# Nanobody variants against a HicB-like antitoxin

The target was a bacterial protein containing a HicB-like antitoxin domain.

Target sequence: MLYPVHIEPGDATHAHGITVPDFPGCFSAADDWSEIPGKVQEVAEAHFADGEPMPGPSDLQRWVESRQYEGGFWLLVDIDRSRGSID

Starting nanobody sequence: EVQLLESGGGEVQPGGSLRLSCAASGSPITDYWNSWYRQAPGKQREWVSTIFPRGTTYYAESVKGRFTISRDNAKNTLYLQMSSLRAEDTAVYYCARRRVRRRSSDLWRPYWGQGTLVTVKP

Here is the predicted structure of the unmutated complex.
């Protein structure tokens, strides 16, 4: 399923910050842009490892006007709940 | 070992305010994402707020507009200013930090404090 993911771009001393707003408190990081989908899948699996149900994605419109996400940019990232998928 | 010590909890009336502190020993606060979590009796631990190393702040919807996360890098201390407190804010509050850098799954193992109790009287 495609989830809205907020990206705070990194720099020479900071990794890219990754936030999944549909999963409260779910944050990740990537050193390279190409790692972002894999890091999103990894953190989602870890966040719900105790068997808590993963909520469905919100429409991106819910988040785009929120002041806490006004920096950076948005991606739609596929998150597979089966854990058998190749990221 | 990183050690985190919360303080500032106590009893307060509804609508009141408290300021929580989390003093850290060891590595600098800016090497980590720093968060507040809380756990009410009989419930799972719940995320409250996070500050990124660059200072960007995030809040759970239940506390947005009422709580402010901040830090003092020189004192290696994390803060949570709580206002407009409600009975449902009663919980043990924990600070936590996750390392920002680098290797594989190390980023997912948070360091936890021991907690400070906040009680909002009904």
């Amino acid at each position: 399923m495609l989830y809205p993911v907020h990206i705070e771009p990194g720099d020479a001393t900071h990794a890219h910050g990754i936030t999944v707003p549909d999963f409260p408190g779910c944050f990740s990081a990537a050193d390279d842009w190409s790692e972002i989908p894999g890091k999103v899948q990894e953190v989602a699996e870890a966040h719900f490892a105790d068997g808590e149900p993963m909520p469905g994605p919100s429409d991106l419109q819910r988040w785009v006007e929120s002041r806490q996400y006004e920096g950076g940019f948005w991606l739609l990232v596929d998150i597979d709940r089966s854990r058998g998928s190749i990221d | 070992e990183v050690q985190l010590l919360e303080s500032g909890g106590g009893e307060v009336q509804p609508g009141g305010s408290l300021r929580l502190s989390c003093a850290a020993s060891g590595s600098p606060i800016t090497d980590y994402w720093n968060s507040w979590y809380r756990q009410a009796p009989g419930k799972q631990r719940e995320w409250v707020s996070t500050i990124f190393p660059r200072g960007t702040t995030y809040y759970a919807e239940s506390v947005k507009g009422r709580f402010t996360i901040s830090r003092d890098n020189a004192k290696n201390t994390l803060y949570l200013q709580m206002s407009s407190l409600r009975a449902e804010d009663t919980a043990v509050y924990y600070c936590a930090r996750r390392r920002v850098r680098r290797r594989s799954s190390d980023l997912w193992r948070p360091y936890w404090g021991q907690g400070t109790l906040v009680t909002v009287k009904p």

All structures and binding outcomes here were predicted rather than measured, so experiments could show something different.

## The binding loops

The first candidate carried the binder mutation Arg101Leu (residues are numbered sequentially along each chain), and predicted affinity rose. In CDR3, Arg101 had rested against target Thr13 and hydrogen-bonded to its backbone, whereas leucine only grazed target Thr13 and Ala15. The benefit may have come from elsewhere, since binder Thr30, Phe52 and Arg54 gained contacts with target His14, Gly17 and Gly10, respectively, although binder Arg102 lost a salt bridge. This became the working design.

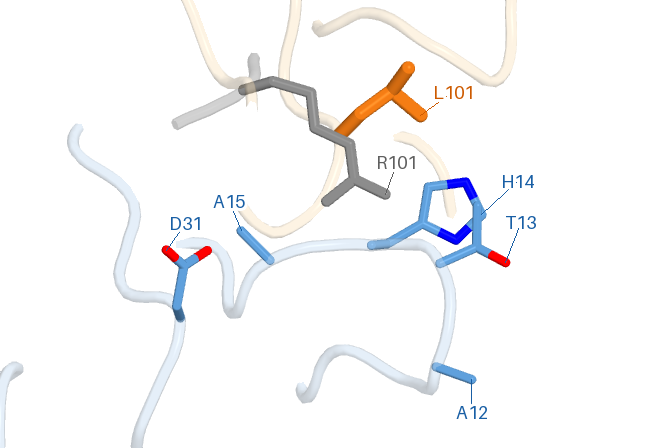
Arg101Leu is shown with the old side chain in gray, the new one in orange, and target residues including Thr13, His14 and Ala15 in blue. The close-ups each come from a single predicted structure, whose polar contacts are dashed; the text goes by what most predictions agree on, which may be fewer bonds.

Thr56Arg/Tyr58Phe, both in CDR2, raised predicted affinity again. Thr56 had hydrogen-bonded to target Glu8. The longer, positively charged arginine formed a salt bridge with that glutamate and also reached the backbone of target Gln68 and Glu70. Without the tyrosine hydroxyl, position 58 gave up hydrogen bonds to target His6 and Thr19, but its ring stayed against target Phe27 and Tyr69 and met Gln68. The comparison did not separate the two mutations, and both were carried forward.

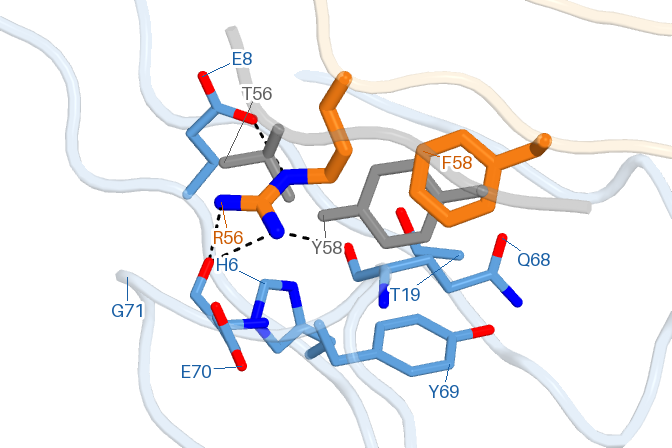
Thr56Arg and Tyr58Phe are shown with target His6, Glu8, Thr19 and Gln68 to Gly71.

With Thr57Ser/Leu101Ile, predicted affinity rose, and the pair joined the working design. Position 57 in CDR2 only brushed target Gln68 before and after, while position 101 stayed in marginal contact around target Thr13. Elsewhere, binder Trp33 gained a contact with target Ser28, and binder Leu107 lost one with target Ala15. These small differences did not explain the gain.

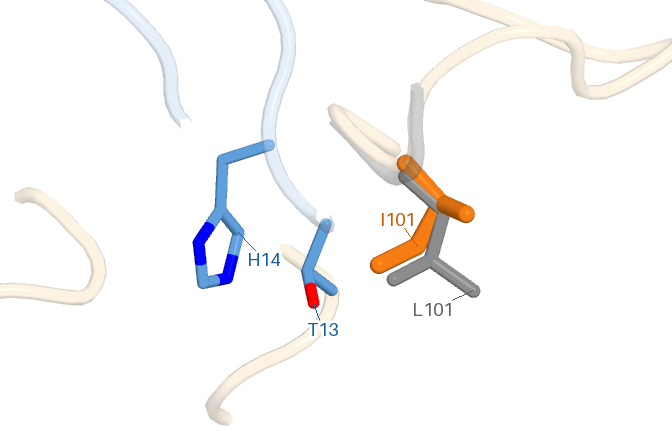
Leu101Ile is shown beside target Thr13 and His14.

Trp108Gly in CDR3 lowered predicted affinity. The broad tryptophan ring had covered target Phe27, Ser28 and Ala29 along a strand, and glycine, with no side chain, made no lasting contact. Binder Phe58 also came away from target Phe27. New contacts elsewhere apparently could not make up for uncovering the strand, and Trp108 was retained.

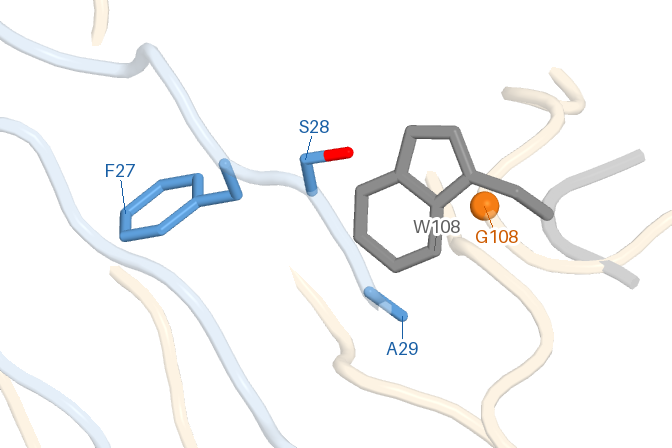
Trp108Gly is shown with target Phe27, Ser28 and Ala29.

The next candidate, Arg56Tyr/Leu107Arg, brought a large fall in predicted affinity and was set aside. Tyr56 lay against target Glu8 and Gly71 and hydrogen-bonded to the Gly72 backbone, but lacked arginine's salt bridge and its bonds to target Gln68 and Glu70. In CDR3, where leucine had made little contact, Arg107 paired with target Asp31 but also approached the like-charged target Lys39. The losses at position 56, that repulsion, or both could have been responsible.

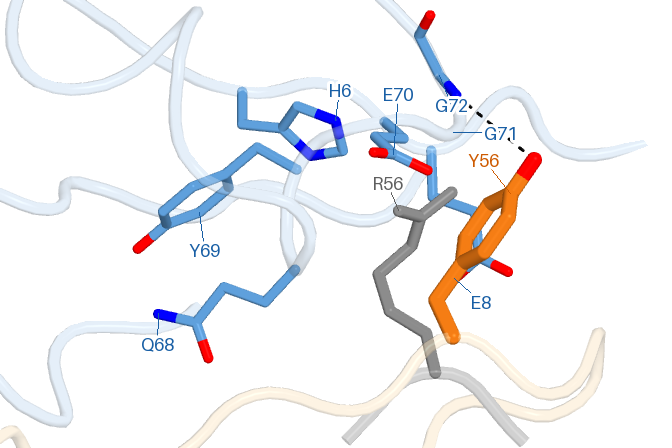
Arg56Tyr is shown with target His6, Glu8 and Gln68 to Gly72.

Arg54Ile in CDR2 also cut predicted affinity sharply. Arg54 had held a target loop through a hydrogen bond to the Pro9 backbone and a salt bridge with Asp11. The nonpolar isoleucine side chain could form neither and simply leaned on target Glu8. This acidic patch appeared to favor a positively charged hydrogen-bond donor, and Arg54 stayed.

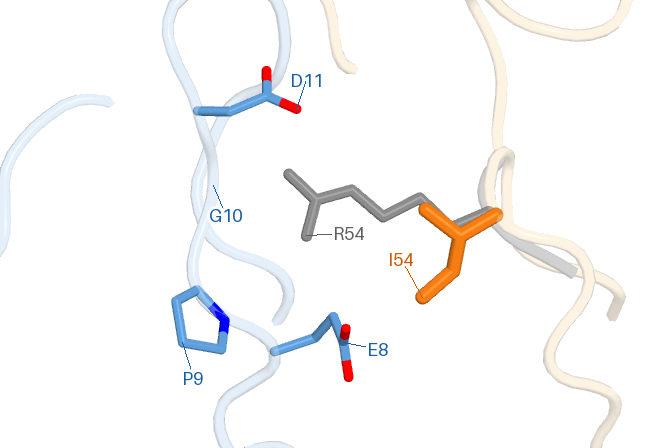
Arg54Ile is shown beside target Glu8, Pro9, Gly10 and Asp11.

## Around target Phe27

Predicted affinity rose with Trp33Ile in CDR1. The tryptophan had touched target Gly17, Phe27 and Ser28, while isoleucine had no persistent contact with the target. Binder Phe52, however, regained a contact with target Gly17. The smaller residue may have given its aromatic neighbor room to settle, though the contacts alone did not establish this. Ile33 entered the working design.

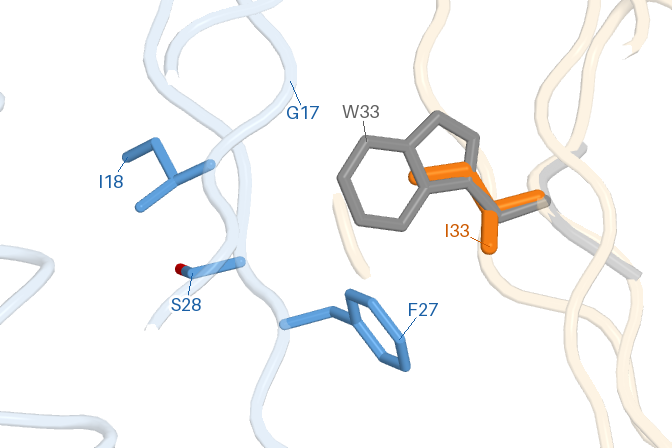
Trp33Ile is shown with target Gly17, Ile18, Phe27 and Ser28.

Thr50Phe/Trp108Asn sent predicted affinity far below that of the working design. In CDR2, Phe50 kept threonine's contact with target Phe27 and added Gly25. Asn108 hydrogen-bonded to target Ser28 and the Ala29 backbone but no longer reached Phe27. Binder Trp47, Phe52 and Phe58 all lost that ring too, while binder Ile33 and Arg98 moved onto it. Disruption of this aromatic cluster was a likely cause, although neither mutation could be blamed alone. Both were dropped.

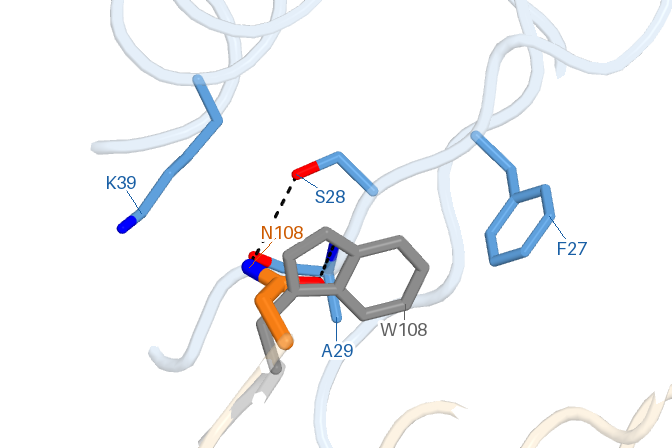
Trp108Asn is shown with target Phe27, Ser28, Ala29 and Lys39.

For Phe52Pro/Ser57Thr, predicted affinity fell steeply. Phe52 had spanned target Glu8, Gly17 and Phe27, whereas proline scarcely reached Phe27. Position 57 remained at the fringe of target Gln68. The nanobody shifted on the target, losing the salt bridge from binder Arg54 to target Asp11 and the contacts of binder Thr30 and Pro53 with target His14. Proline, which removed a ring and restricted the CDR2 backbone, seemed the likelier cause but was not tested alone. The working design was unchanged.

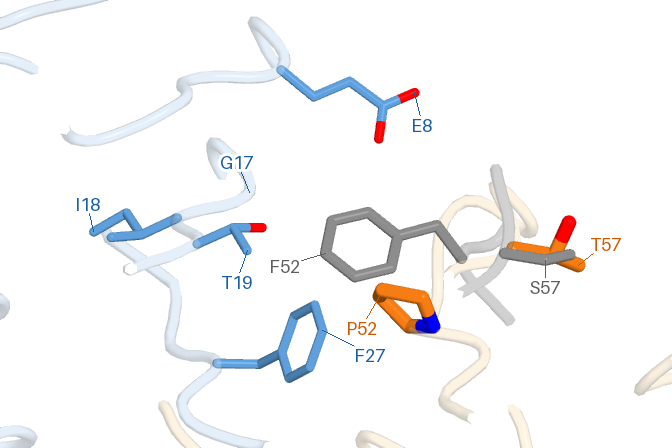
Phe52Pro and Ser57Thr are shown with target Glu8, Gly17, Ile18, Thr19 and Phe27.

## CDR3 at target Asp31 and Asp32

Arg103Ser produced a large drop in predicted affinity and was not kept. Arg103 had lain against target Asp31, hydrogen-bonded to it through the binder backbone, and formed a salt bridge with target Asp32. Serine maintained none of these interactions, suggesting that this acidic loop was best matched by a long, positive side chain.

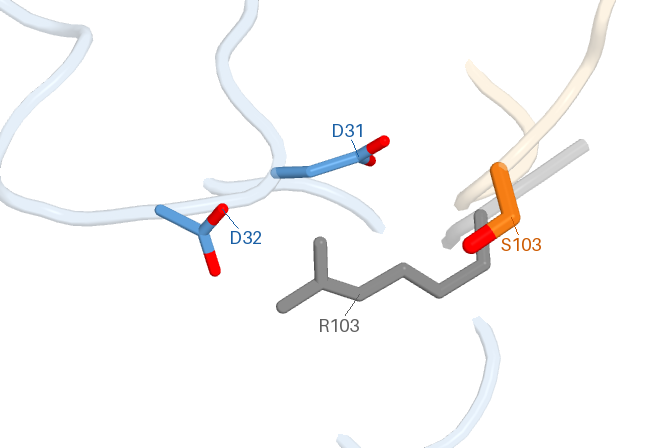
Arg103Ser is shown beside target Asp31 and Asp32.

Arg103Gly lowered predicted affinity as well, though less severely. Glycine lost the salt bridge but preserved the backbone hydrogen bond to target Asp31, and binder Arg102 picked up contacts with target Ala12, Thr13 and Asp31. Meanwhile, binder Arg54 lost its salt bridge, and binder Trp108 lost part of its hold on the target strand. Glycine's flexibility may have let the loop adapt in a way serine did not. Arg103 remained in the working design.

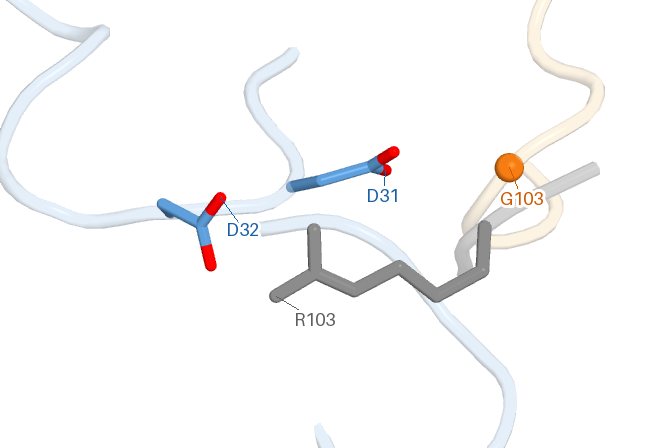
Arg103Gly is shown with target Asp31 and Asp32.

## CDR2 across the target strands and the Gln68 loop

Ser57Leu left predicted affinity essentially unchanged. Serine had only skimmed target Gln68, and Leu57 hydrogen-bonded to that residue through the binder backbone. The larger side chain added no packing of its own, consistent with a peripheral position. The working design kept serine.

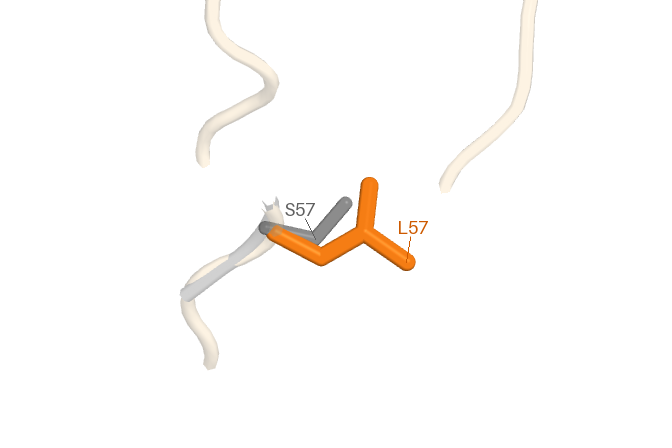
Ser57Leu is shown with no target residue close enough to be drawn.

With Arg56Ser, predicted affinity fell. Serine still hydrogen-bonded to target Glu8, but it had no charge for a salt bridge and did not reach target His6 or the backbone of Gln68 and Glu70. This single mutation supported the idea that arginine helped by linking the target strand to the nearby loop, and it was not carried forward.

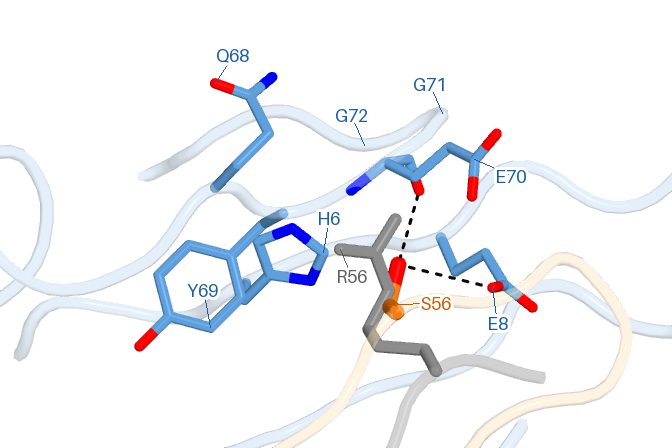
Arg56Ser is shown with target His6, Glu8 and Gln68 to Gly72.

Phe58Met/Ile101Asn reduced predicted affinity by a wide margin. Methionine touched the same target residues as phenylalanine (Thr19, Phe27, Gln68 and Tyr69), and position 101 remained only loosely associated with target Thr13. Nearby, binder Phe52 lost target Glu8 and Gly17, and binder Arg56 lost its bond to the target Glu70 backbone. A rigid ring at position 58 may have supported these neighbors, but an effect of Asn101 could not be excluded. Neither mutation was kept.

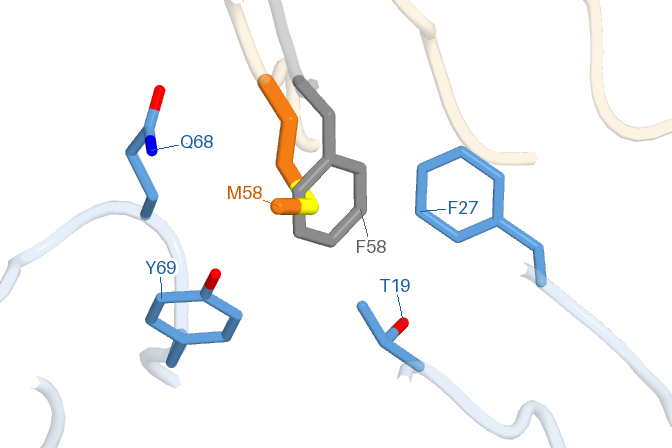
Phe58Met is shown with target Thr19, Phe27, Gln68 and Tyr69.

Predicted affinity fell sharply with Thr50Val. Valine is close to threonine in shape, with a methyl in place of the hydroxyl, and it still sat against target Phe27. Binder Phe58 lost its contact with that ring, while other contacts appeared, including a hydrogen bond from binder Tyr37 to the target Gly25 backbone. The size of the fall was not evident from the contacts. The hydroxyl may have helped organize the binder's own surface, and Thr50 stayed.

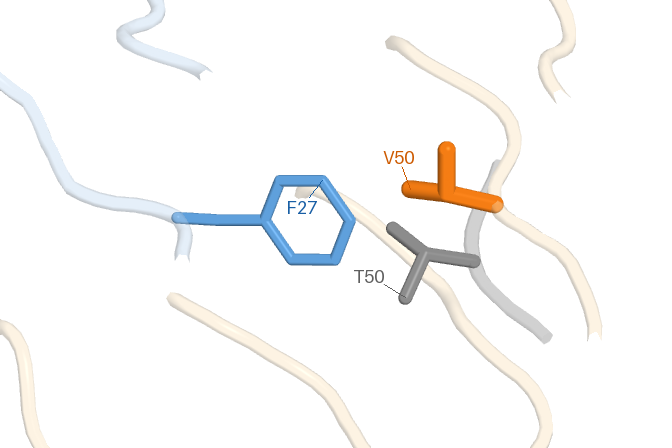
Thr50Val is shown beside target Phe27.

Arg56Lys lowered predicted affinity. Lysine touched target Gln68 and kept the hydrogen bond to the Glu70 backbone, but it did not reproduce the salt bridge with target Glu8 or the bond to the Gln68 backbone. Binder Phe52 and Phe58 also lost some packing. Positive charge alone thus seemed insufficient, probably because arginine's flat, branched tip can donate hydrogen bonds in several directions at once. Arginine was retained.

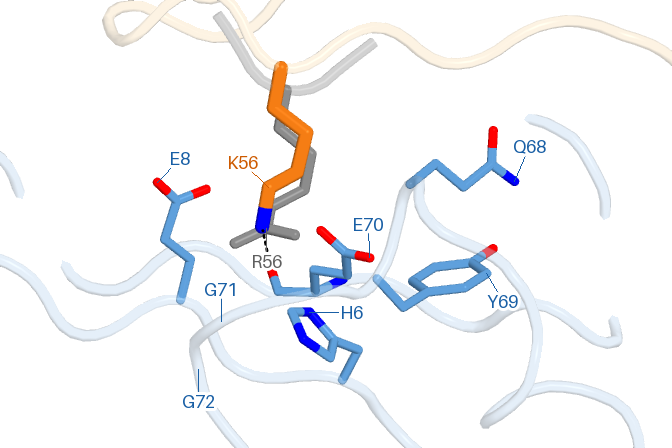
Arg56Lys is shown among target residues including Glu8, Gln68 and Glu70.

Arg56Asn caused a large fall in predicted affinity and was set aside. Asparagine lay against target Glu8 and hydrogen-bonded to it, leaving the Gln68 loop out of reach. Binder Arg54 switched to a salt bridge with target Glu8 and gave up target Pro9 and Asp11. Losing the original interactions of both arginines may explain why asparagine fared worse than serine or lysine.

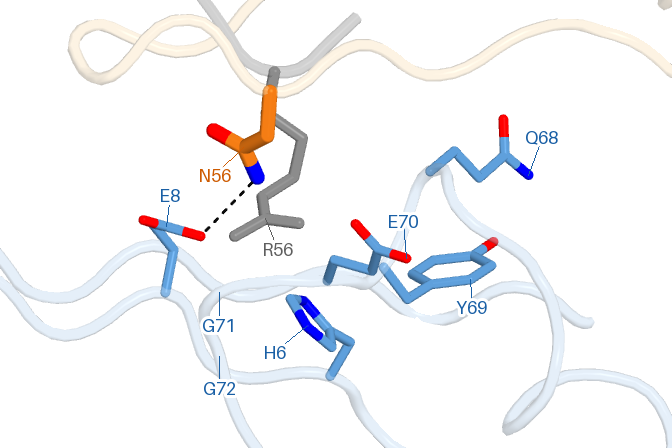
Arg56Asn is shown with target His6, Glu8 and Gln68 to Gly72.

## The whole interface

The best design overall was the working design reached with Trp33Ile. It differed from the start by Trp33Ile/Thr56Arg/Thr57Ser/Tyr58Phe/Arg101Ile. Its predicted affinity was far higher than that of the starting nanobody, and its interface was modelled with confidence.

Final nanobody sequence: EVQLLESGGGEVQPGGSLRLSCAASGSPITDYINSWYRQAPGKQREWVSTIFPRGRSFYAESVKGRFTISRDNAKNTLYLQMSSLRAEDTAVYYCARRRVIRRSSDLWRPYWGQGTLVTVKP

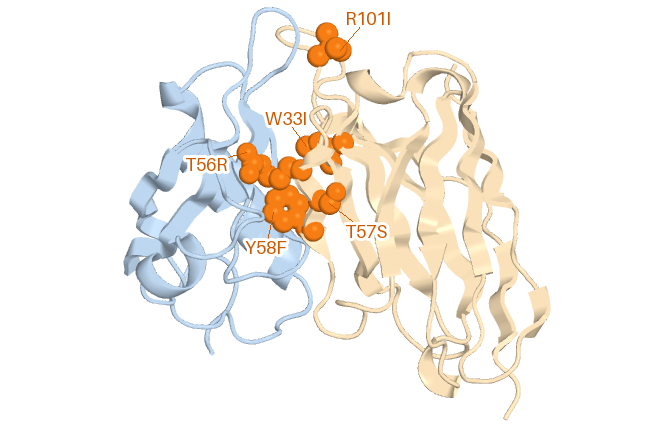
The final complex is shown with the target in pale blue, the binder in pale orange, and the side chains that differ from the start as orange spheres.

The predictions favored a binder that surrounded target Phe27 with aromatic side chains, here Trp47, Phe52, Phe58 and Trp108, with a small, hydroxyl-bearing Thr50 among them. Single mutations supported the roles of Trp108 and Thr50. The evidence for Phe52 and Phe58 came from paired mutations, and framework Trp47 was never varied.

Around that core, the predictions favored arginines facing the target's acidic residues: binder Arg54 at target Asp11, Arg56 at target Glu8, and Arg103 at target Asp32. Each combined a salt bridge with further hydrogen bonding, and at position 56 even lysine fell short. Binder position 33 did better with isoleucine than tryptophan despite making less contact, while the side chains at 57 and 101 stayed at the margins.

The changes to avoid, on these predictions, were replacing any of those three arginines, stripping rings from the cluster around target Phe27, and making binder position 50 purely hydrophobic. Extra contacts elsewhere did not restore predicted affinity when these features were lost.